Biochemist: The target is a flavodoxin-like domain-containing protein from Megamonas.

Target sequence: MSNTLIVYYSHSGNTRKMAKIIAEQLHADCLEIISQKPYPQAYNAVVNQAKHEISQNYQPDIKDIQIDLNKYSTIFIGSPNWWSTIAPPILTFIMQNQNHLINKEVIPFCTHGGGGFGHIPQDIKKLCPQSKILTGLASYDNTASNTDIHKWLTKINIL

Starting minibinder: DIDLNLSDEELLRYVESSADRYEVVRELARRRGIDEDDEEFKFLARKASSLGGYDAEKFLRRFAYGDFE

In silico complex, binder last:
């Protein structure tokens, strides 16, 4: 039984890999956010579509969430770093569920191509001003490791 | 001197030249809040300078735009 939920969006699989490692170490439930219309697979196409969507604060439709968020006191929110911020499907998730994040621990995590977290923790704090934002972890590309994640989770007193 | 009004995409076109590469790294980092004195900047600059022009552009494009694969 877990009071922790790992929420994430993943385009290429990097963020999903990191999310699954976190979930395995915590025995936590996972919720993958899925956009109704998938992003294109071609690199330049997804890069440009994300740029346009982010510049407009666009909230793409996401598939219905079948999990009762009120059952969890700790929520990890994972996203690839897209243009130094969260991917738009994660924006949709947060905006649709702000009332369910009040007074919860929220822990950002991301995968990135070298830019680290960008503004992700600050952006999540702005979107969830009544949440306690714990220290997150940014992982380069597909290199998330059990050891680094275990050390992080121990340091923030989740393990 | 690199034109500071250039977009990230336009700046990346200068990366093939090793002479311009440091200035491109500095400006891309500045736009993202990374100062020249930061260890992160020093890593970016060293990594970019160690690569051939094609590989340096690919590396910096991933830095600039994020985890898209």
């Amino acid at each position: 039984m877990s009071n922790t939920l790992i929420v994430y969006y993943s385009h290429s699989g990097n963020t999903r890999k990191m999310a699954k490692i976190i979930a395995e170490q915590l025995h936590a439930d996972c919720l993958e956010i899925i956009s109704q219309k998938p992003y294109p697979q071609a690199y330049n196409a997804v890069v440009n579509q994300a740029k346009h969507e982010i510049s407009q604060n666009y909230q793409p439709d996401i598939k219905d969430i079948q999990i009762d968020l009120n059952k969890y006191s700790t929520i990890f929110i994972g996203s690839p770093n897209w243009w130094s911020t969260i991917a738009p499907p994660i924006l949709t998730f947060i905006m649709q569920n702000q009332n369910h994040l009040i007074n919860k621990e929220v822990i950002p995590f991301c995968t990135h191509g070298g830019g680290g977290f960008g503004h992700i923790p600050q952006d999540i704090k702005k979107l969830c001003p009544q949440s306690k934002i714990l220290t997150g972890l940014a992982s380069y590309d597909n290199t998330a490791s059990n050891t680094d994640i275990h050390k992080w989770l121990t340091k923030i007193n989740i393990l | 001197d690199i034109d500071l009004n250039l977009s990230d995409e336009e700046l990346l076109r200068y990366v093939e030249s090793s002479a311009d590469r440091y200035e491109v790294v500095r400006e891309l980092a500045r736009r993202r809040g990374i100062d020249e004195d930061d260890e992160e900047f020093k890593f970016l600059a060293r990594k970019a300078s160690s690569l051939g022009g094609y590989d340096a552009e690919k590396f910096l494009r991933r830095f600039a735009y994020g985890d898209f694969e």

Structural biologist: Every structure and binding effect here is predicted, not measured.

Biochemist: What's the binding outcome of Y65R with F68Q?

Structural biologist: A predicted reduction. Originally, binder Y65 in helix 4 rests against target V47 and W83, while F68 in the final loop nestles among target Y43, V46, V47, A50, W82 and W83. The mutant has no reliable docked position, perhaps because polar replacements suit this hydrophobic patch poorly.

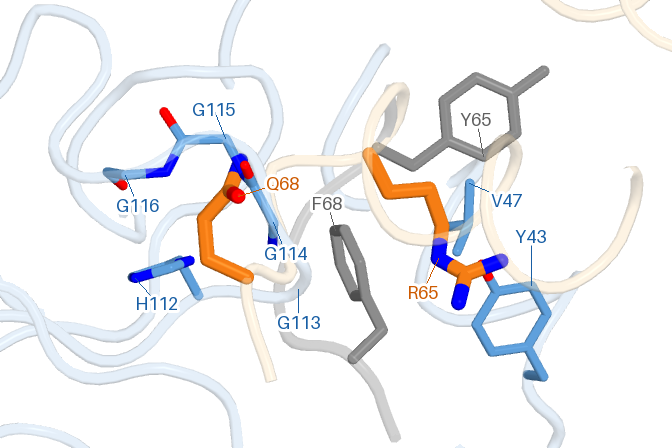
Y65R and F68Q overlaid on the earlier pose near target Y43, V47 and H112–G116, with old side chains gray, new ones orange and target residues blue. The close-ups each come from a single predicted structure, whose polar contacts are dashed; the text counts only contacts that most of the models share.

Biochemist: Could D8E with G66D weaken the interaction?

Structural biologist: Yes, it likely weakens it. Binder D8 in helix 1 only grazes target W83, and loop residue G66 skims target N81 and G113. The mutant's placement is uncertain; aspartate may not fit where glycine does.

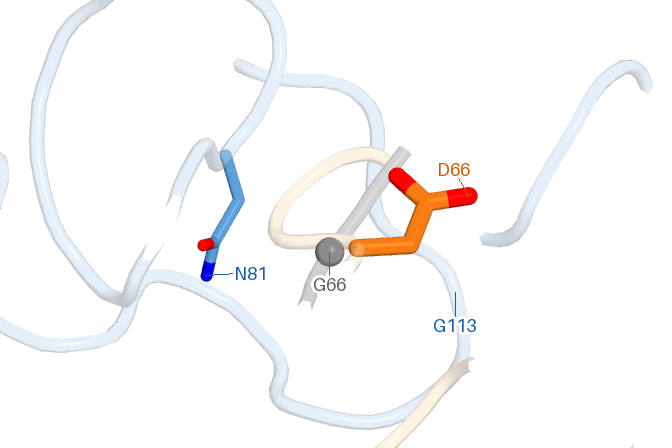
G66D overlaid on the earlier pose beside target N81 and G113.

Biochemist: Would R61K with F63V count as affinity maturation?

Structural biologist: Yes, predicted affinity rises greatly, making this the current lead. In helix 4, K61 eases away from target Y43, and V63 keeps target G114 but releases G115. Binder E9 gains a salt bridge to target K51 and contact with W83, while binder R32 meets target G115. Smaller side chains may let the binder settle better, though neither mutation is isolated.

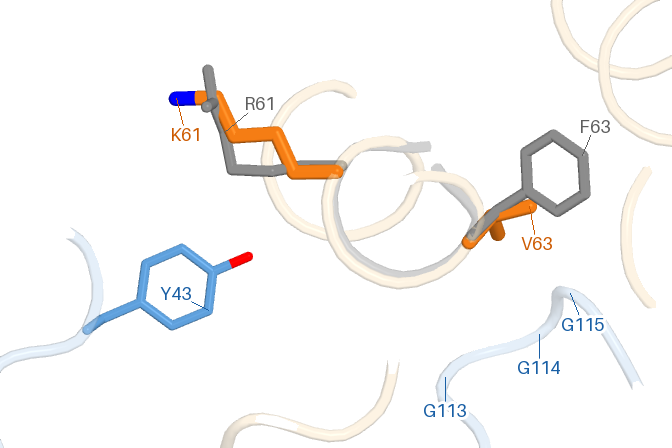
R61K and F63V near target Y43 and G113–G115.

Biochemist: How do R32S and F59Y affect the thermodynamic favourability of binding?

Structural biologist: It drops sharply in the prediction. In helix 2, serine scarcely reaches target G115, where R32 rested. In helix 4, F59 brushes target G113 and Y140, but Y59 brushes only Y140. Binder E9 also stops packing against target W83, and binder F43 against target Y140, suggesting wider loosening.

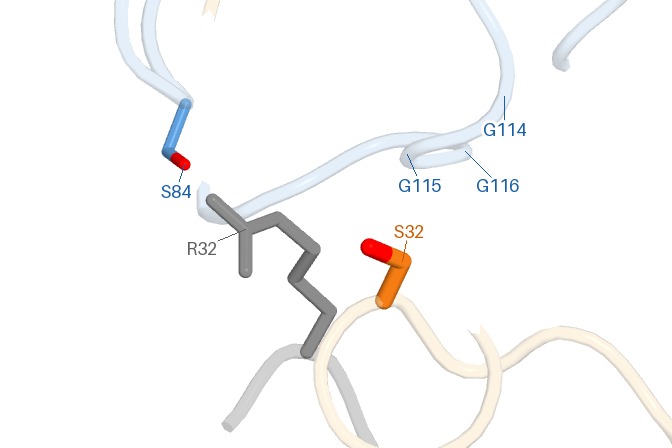
R32S near target S84 and G114–G116.

Biochemist: True or false: I34D with Y65N would outperform the current lead.

Structural biologist: False, it should fall far short. Binder loop residue I34 lightly touches target G114 and G115, and Y65 both covers target V47 and W83 and hydrogen-bonds to W83, backbone to backbone. No dependable pose emerges, plausibly because small polar groups cannot replace those nonpolar surfaces.

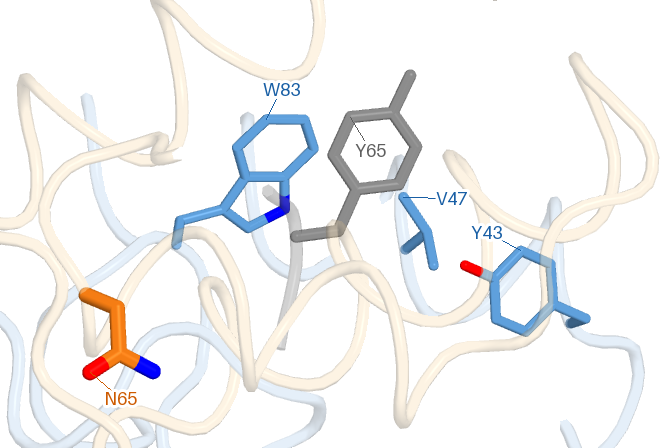
Y65N overlaid on the earlier pose near target Y43, V47 and W83.

Biochemist: I was wondering whether Y65F with E69D makes a weaker binder.

Structural biologist: Stronger, in fact, by prediction, so it becomes the current lead. F65 preserves the packing with target V47 and W83 and the backbone bond, so the hydroxyl seems dispensable. The binder's terminal D69 leans on target Y43, as E69 did. These unchanged contacts don't explain the gain.

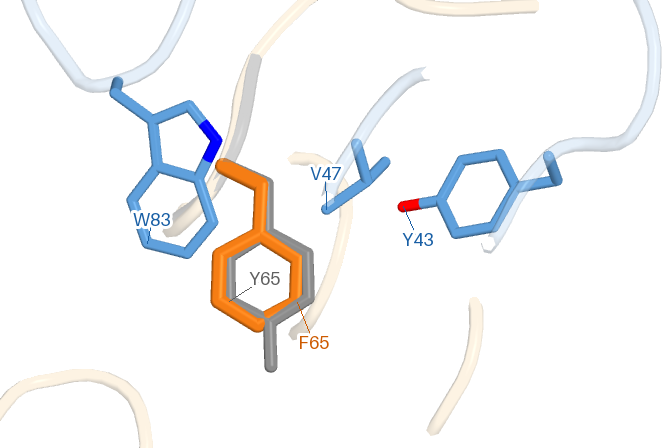
Y65F beside target Y43, V47 and W83.

Biochemist: What happens to binding with V63Q and D67N?

Structural biologist: A large predicted reduction, with no trustworthy pose. In the current lead, V63 contacts target G114 and makes a backbone hydrogen bond to G113. Binder loop residue D67 hydrogen-bonds to target S12, N14 and T111, with backbone bonds involving N81 and W82. That network may prefer a carboxylate despite target D141 nearby, but V63Q could also be responsible.

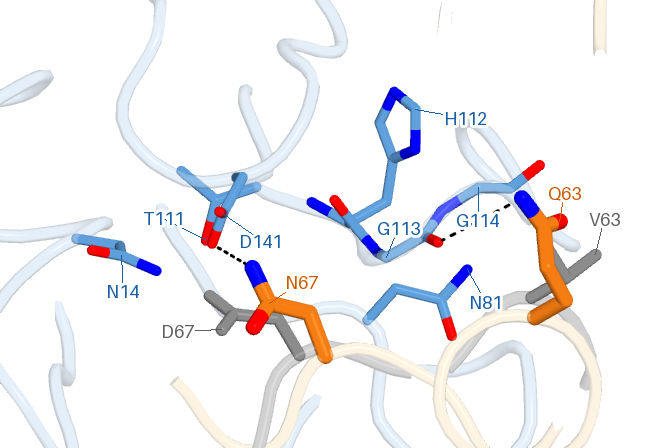
D67N and V63Q near target N14, N81, T111–G114 and D141.

Biochemist: Could R32L with G66S loosen the binder's hold?

Structural biologist: Yes, it likely weakens it greatly. Binder R32 ordinarily lies against target G115, and G66 just meets target N81 and G113; the mutant cannot be placed with confidence. The loop may need glycine's flexibility, although both mutants at 66 carry another change.

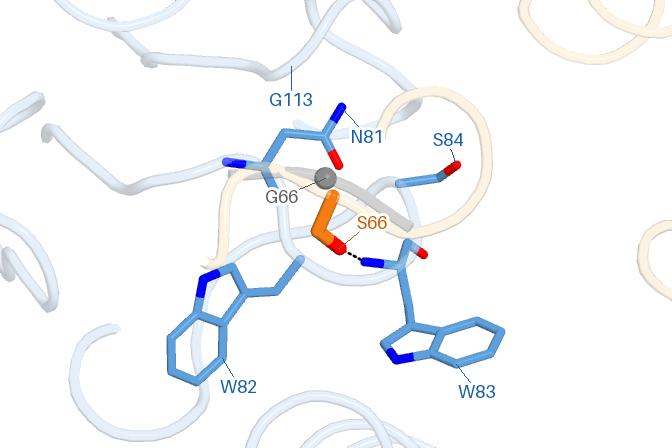
G66S near target N81–S84 and G113.

Biochemist: Is I34V with R62Y an affinity-maturing change?

Structural biologist: No, it erodes predicted affinity severely. Binder I34 grazes target G114 and G115, and R62 in helix 4 lies along target G113. The mutant lacks a convincing pose. A rigid ring may fit there less well than arginine's flexible chain, though the shortened I34V could contribute.

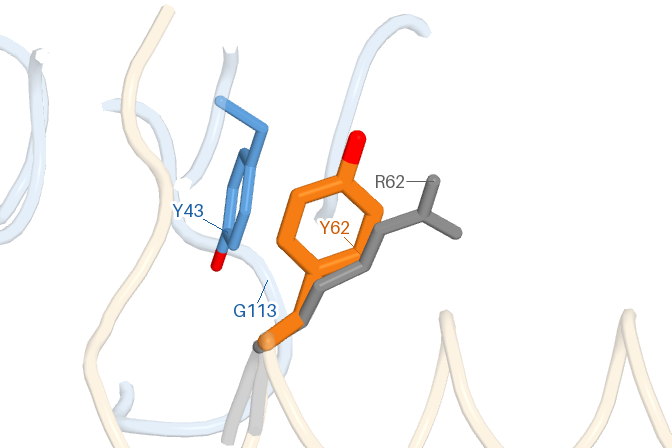
R62Y near target Y43 and G113.

Biochemist: How does the favourability of binding respond to A64V with F65Y?

Structural biologist: It goes up in the prediction, and this becomes the current lead. In helix 4, V64 reaches target W83, where alanine had no steady contact, and the restored Y65 adds target Y43 to V47 and W83. Binder F59 now packs against target Y140 and binder R62 forms a salt bridge with target D141, although V63 loses its backbone bond to target G113. Fuller nonpolar packing plausibly helps.

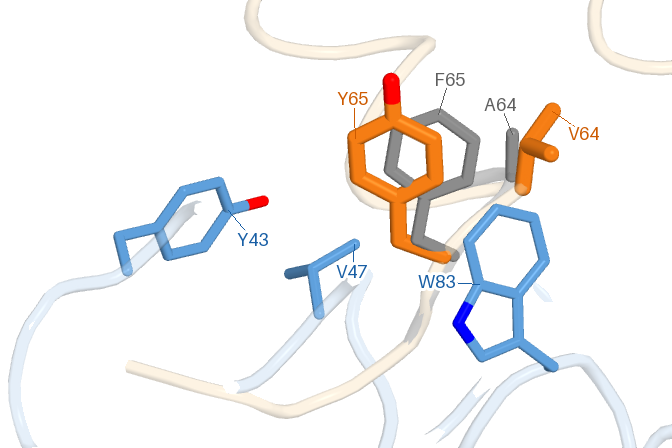
A64V and F65Y beside target Y43, V47 and W83.

Biochemist: True or false: V63F with V64A would beat the current lead.

Structural biologist: False, it is expected to underperform badly. F63 adds target G115 to G114, but A64 gives up target W83. Binder F43 and F59 leave target Y140, and binder Y65 leaves target Y43. Bulk against the glycine-rich loop may displace the binder, though the lost valine at 64 could matter too.

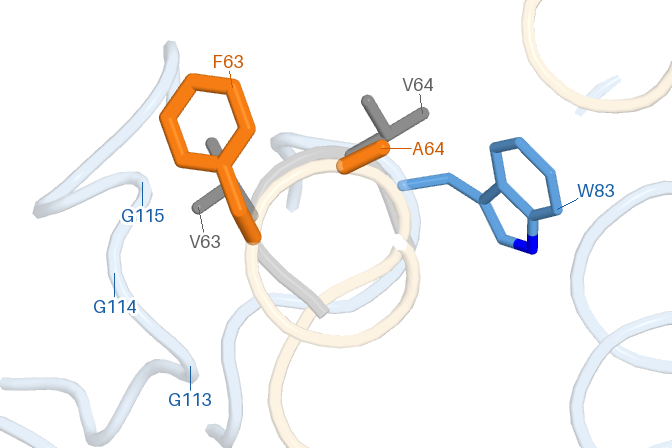
V63F and V64A near target W83 and G113–G115.

Biochemist: Might you tell me whether F43M with R62K gives a weaker binder?

Structural biologist: Yes, a weaker one, as modelled. Binder F43 in helix 3 packs against target Y140; methionine doesn't, and binder F59 loses that contact too. K62 still touches target G113 but, despite its charge, drops the salt bridge to D141. A new hydrogen bond from binder R32 to target S84 apparently cannot compensate.

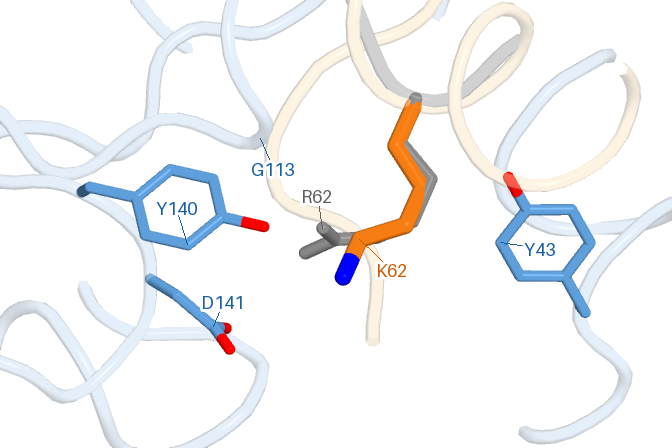
R62K near target Y43, G113, Y140 and D141.

Biochemist: What's the outcome for V63Y with D69Y?

Structural biologist: A steep predicted reduction. Y63 spreads from target G114 onto G115, while Y69 keeps target Y43 and adds a backbone hydrogen bond with N14. Binder F43, however, loses target Y140. This echoes the mutant carrying V63F, suggesting that a ring at 63 is too bulky, without clearing D69Y.

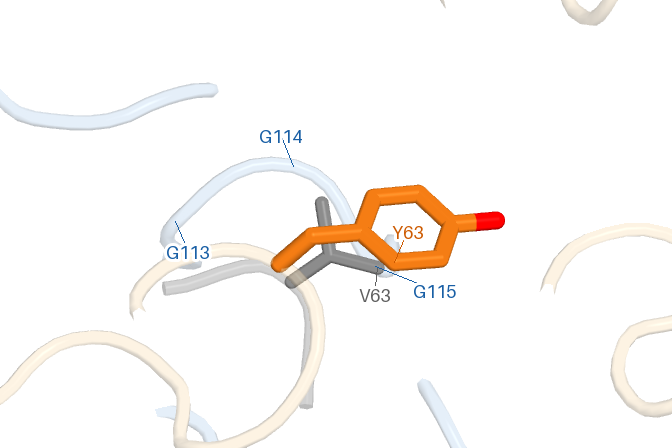
V63Y beside target G113–G115.

Biochemist: Could D67Y with F68I weaken the interaction?

Structural biologist: Yes, the prediction is far weaker. Y67 keeps hydrogen bonds with target N14, N81 and W82, but loses the one to T111 and the packing against P80. I68 gains target H11 while surrendering A50 and W83. Binder R62 newly hydrogen-bonds to target Y140, and binder D69 trades target Y43 for S10 and H11. New contacts seemingly cannot replace the fit of aspartate and phenylalanine.

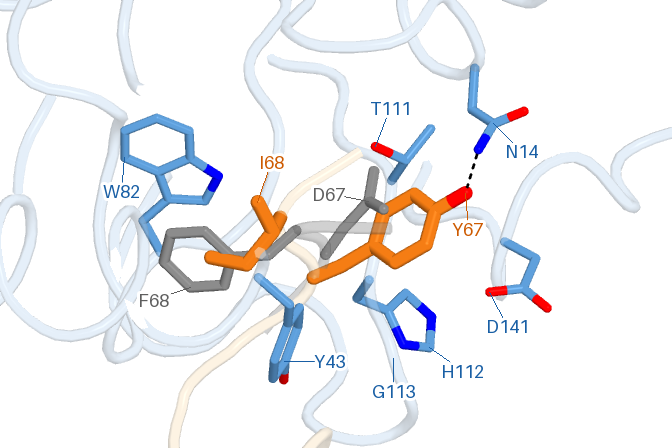
D67Y and F68I near target N14, Y43, W82, T111–G113 and D141.

Biochemist: Would S49A with F68P mature affinity?

Structural biologist: No, computed affinity falls a long way. Binder S49 in helix 3 has no lasting target contact, whereas F68 fills the hydrophobic patch around target W82 and W83. The mutant's docking is unresolved; proline probably both underfills that patch and constrains the loop.

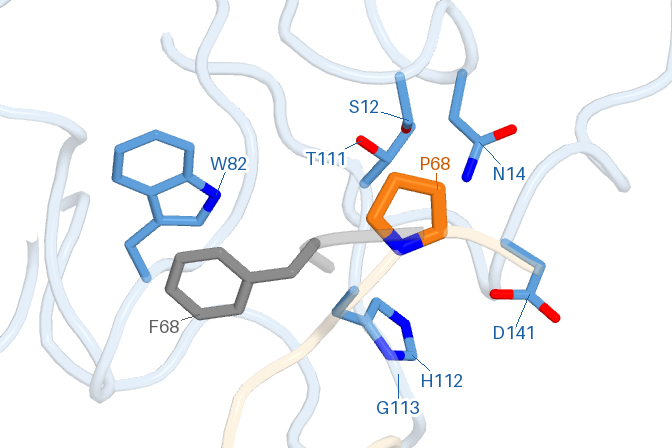
F68P overlaid on the earlier pose near target S12, N14, W82, T111–G113 and D141.

Biochemist: How do E16F and D69E affect the favourability of binding?

Structural biologist: It is predicted to be essentially unaffected, so the current lead stays. Binder loop position 16 makes no steady target contact with either side chain, and E69 rests on target Y43 just as D69 does.

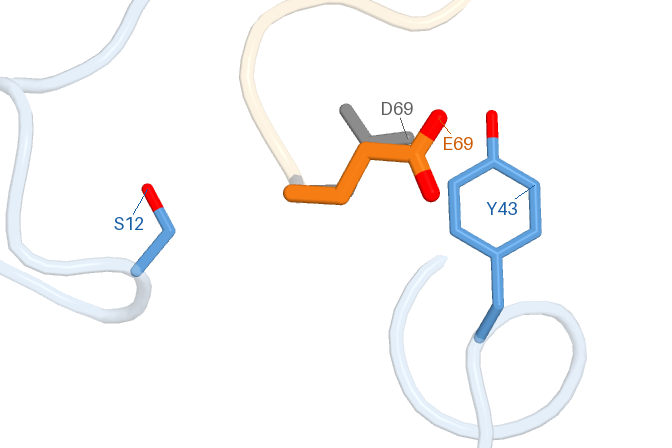
D69E near target S12 and Y43.

Biochemist: Which design comes out best overall?

Structural biologist: The one carrying R61K, F63V, A64V and E69D, with Y65 restored. It has a confidently modelled interface and is predicted to bind far better than the start.

Final sequence: DIDLNLSDEELLRYVESSADRYEVVRELARRRGIDEDDEEFKFLARKASSLGGYDAEKFLKRVVYGDFD

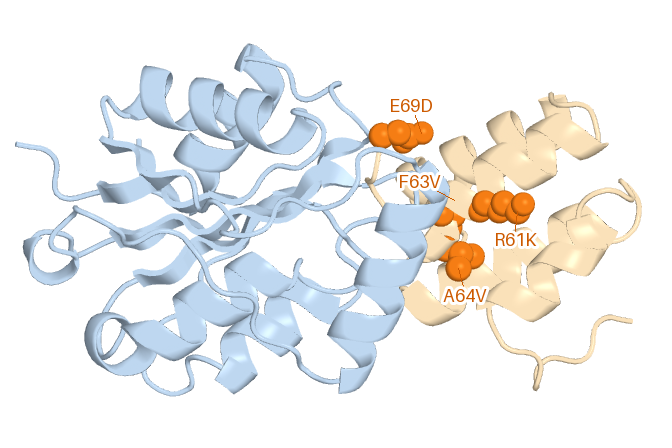
The final complex, with the target pale blue, the binder pale orange and side chains that differ from the start as orange spheres.

Biochemist: So what does this target want from a binder?

Structural biologist: The predictions favor an interface carried by helix 4 and the final loop, though paired mutations make individual preferences inferences. The binder does best with tyrosine or phenylalanine at 65 and phenylalanine at 68 against the target's hydrophobic patch around V47 and W83, with valine at 64 also reaching W83. Aspartate at 67 suits the polar site by target N14 and T111, and compact V63 suits the target's glycine-rich loop. Either acidic residue serves at 69.

Around that core, the predictions favor binder R62 and E9 pairing with target D141 and K51, binder F43 and F59 against target Y140, and binder R32 on target G115. They argue against rings at 62 or 63, replacing G66 or D67, and nonaromatic residues at 65 or 68.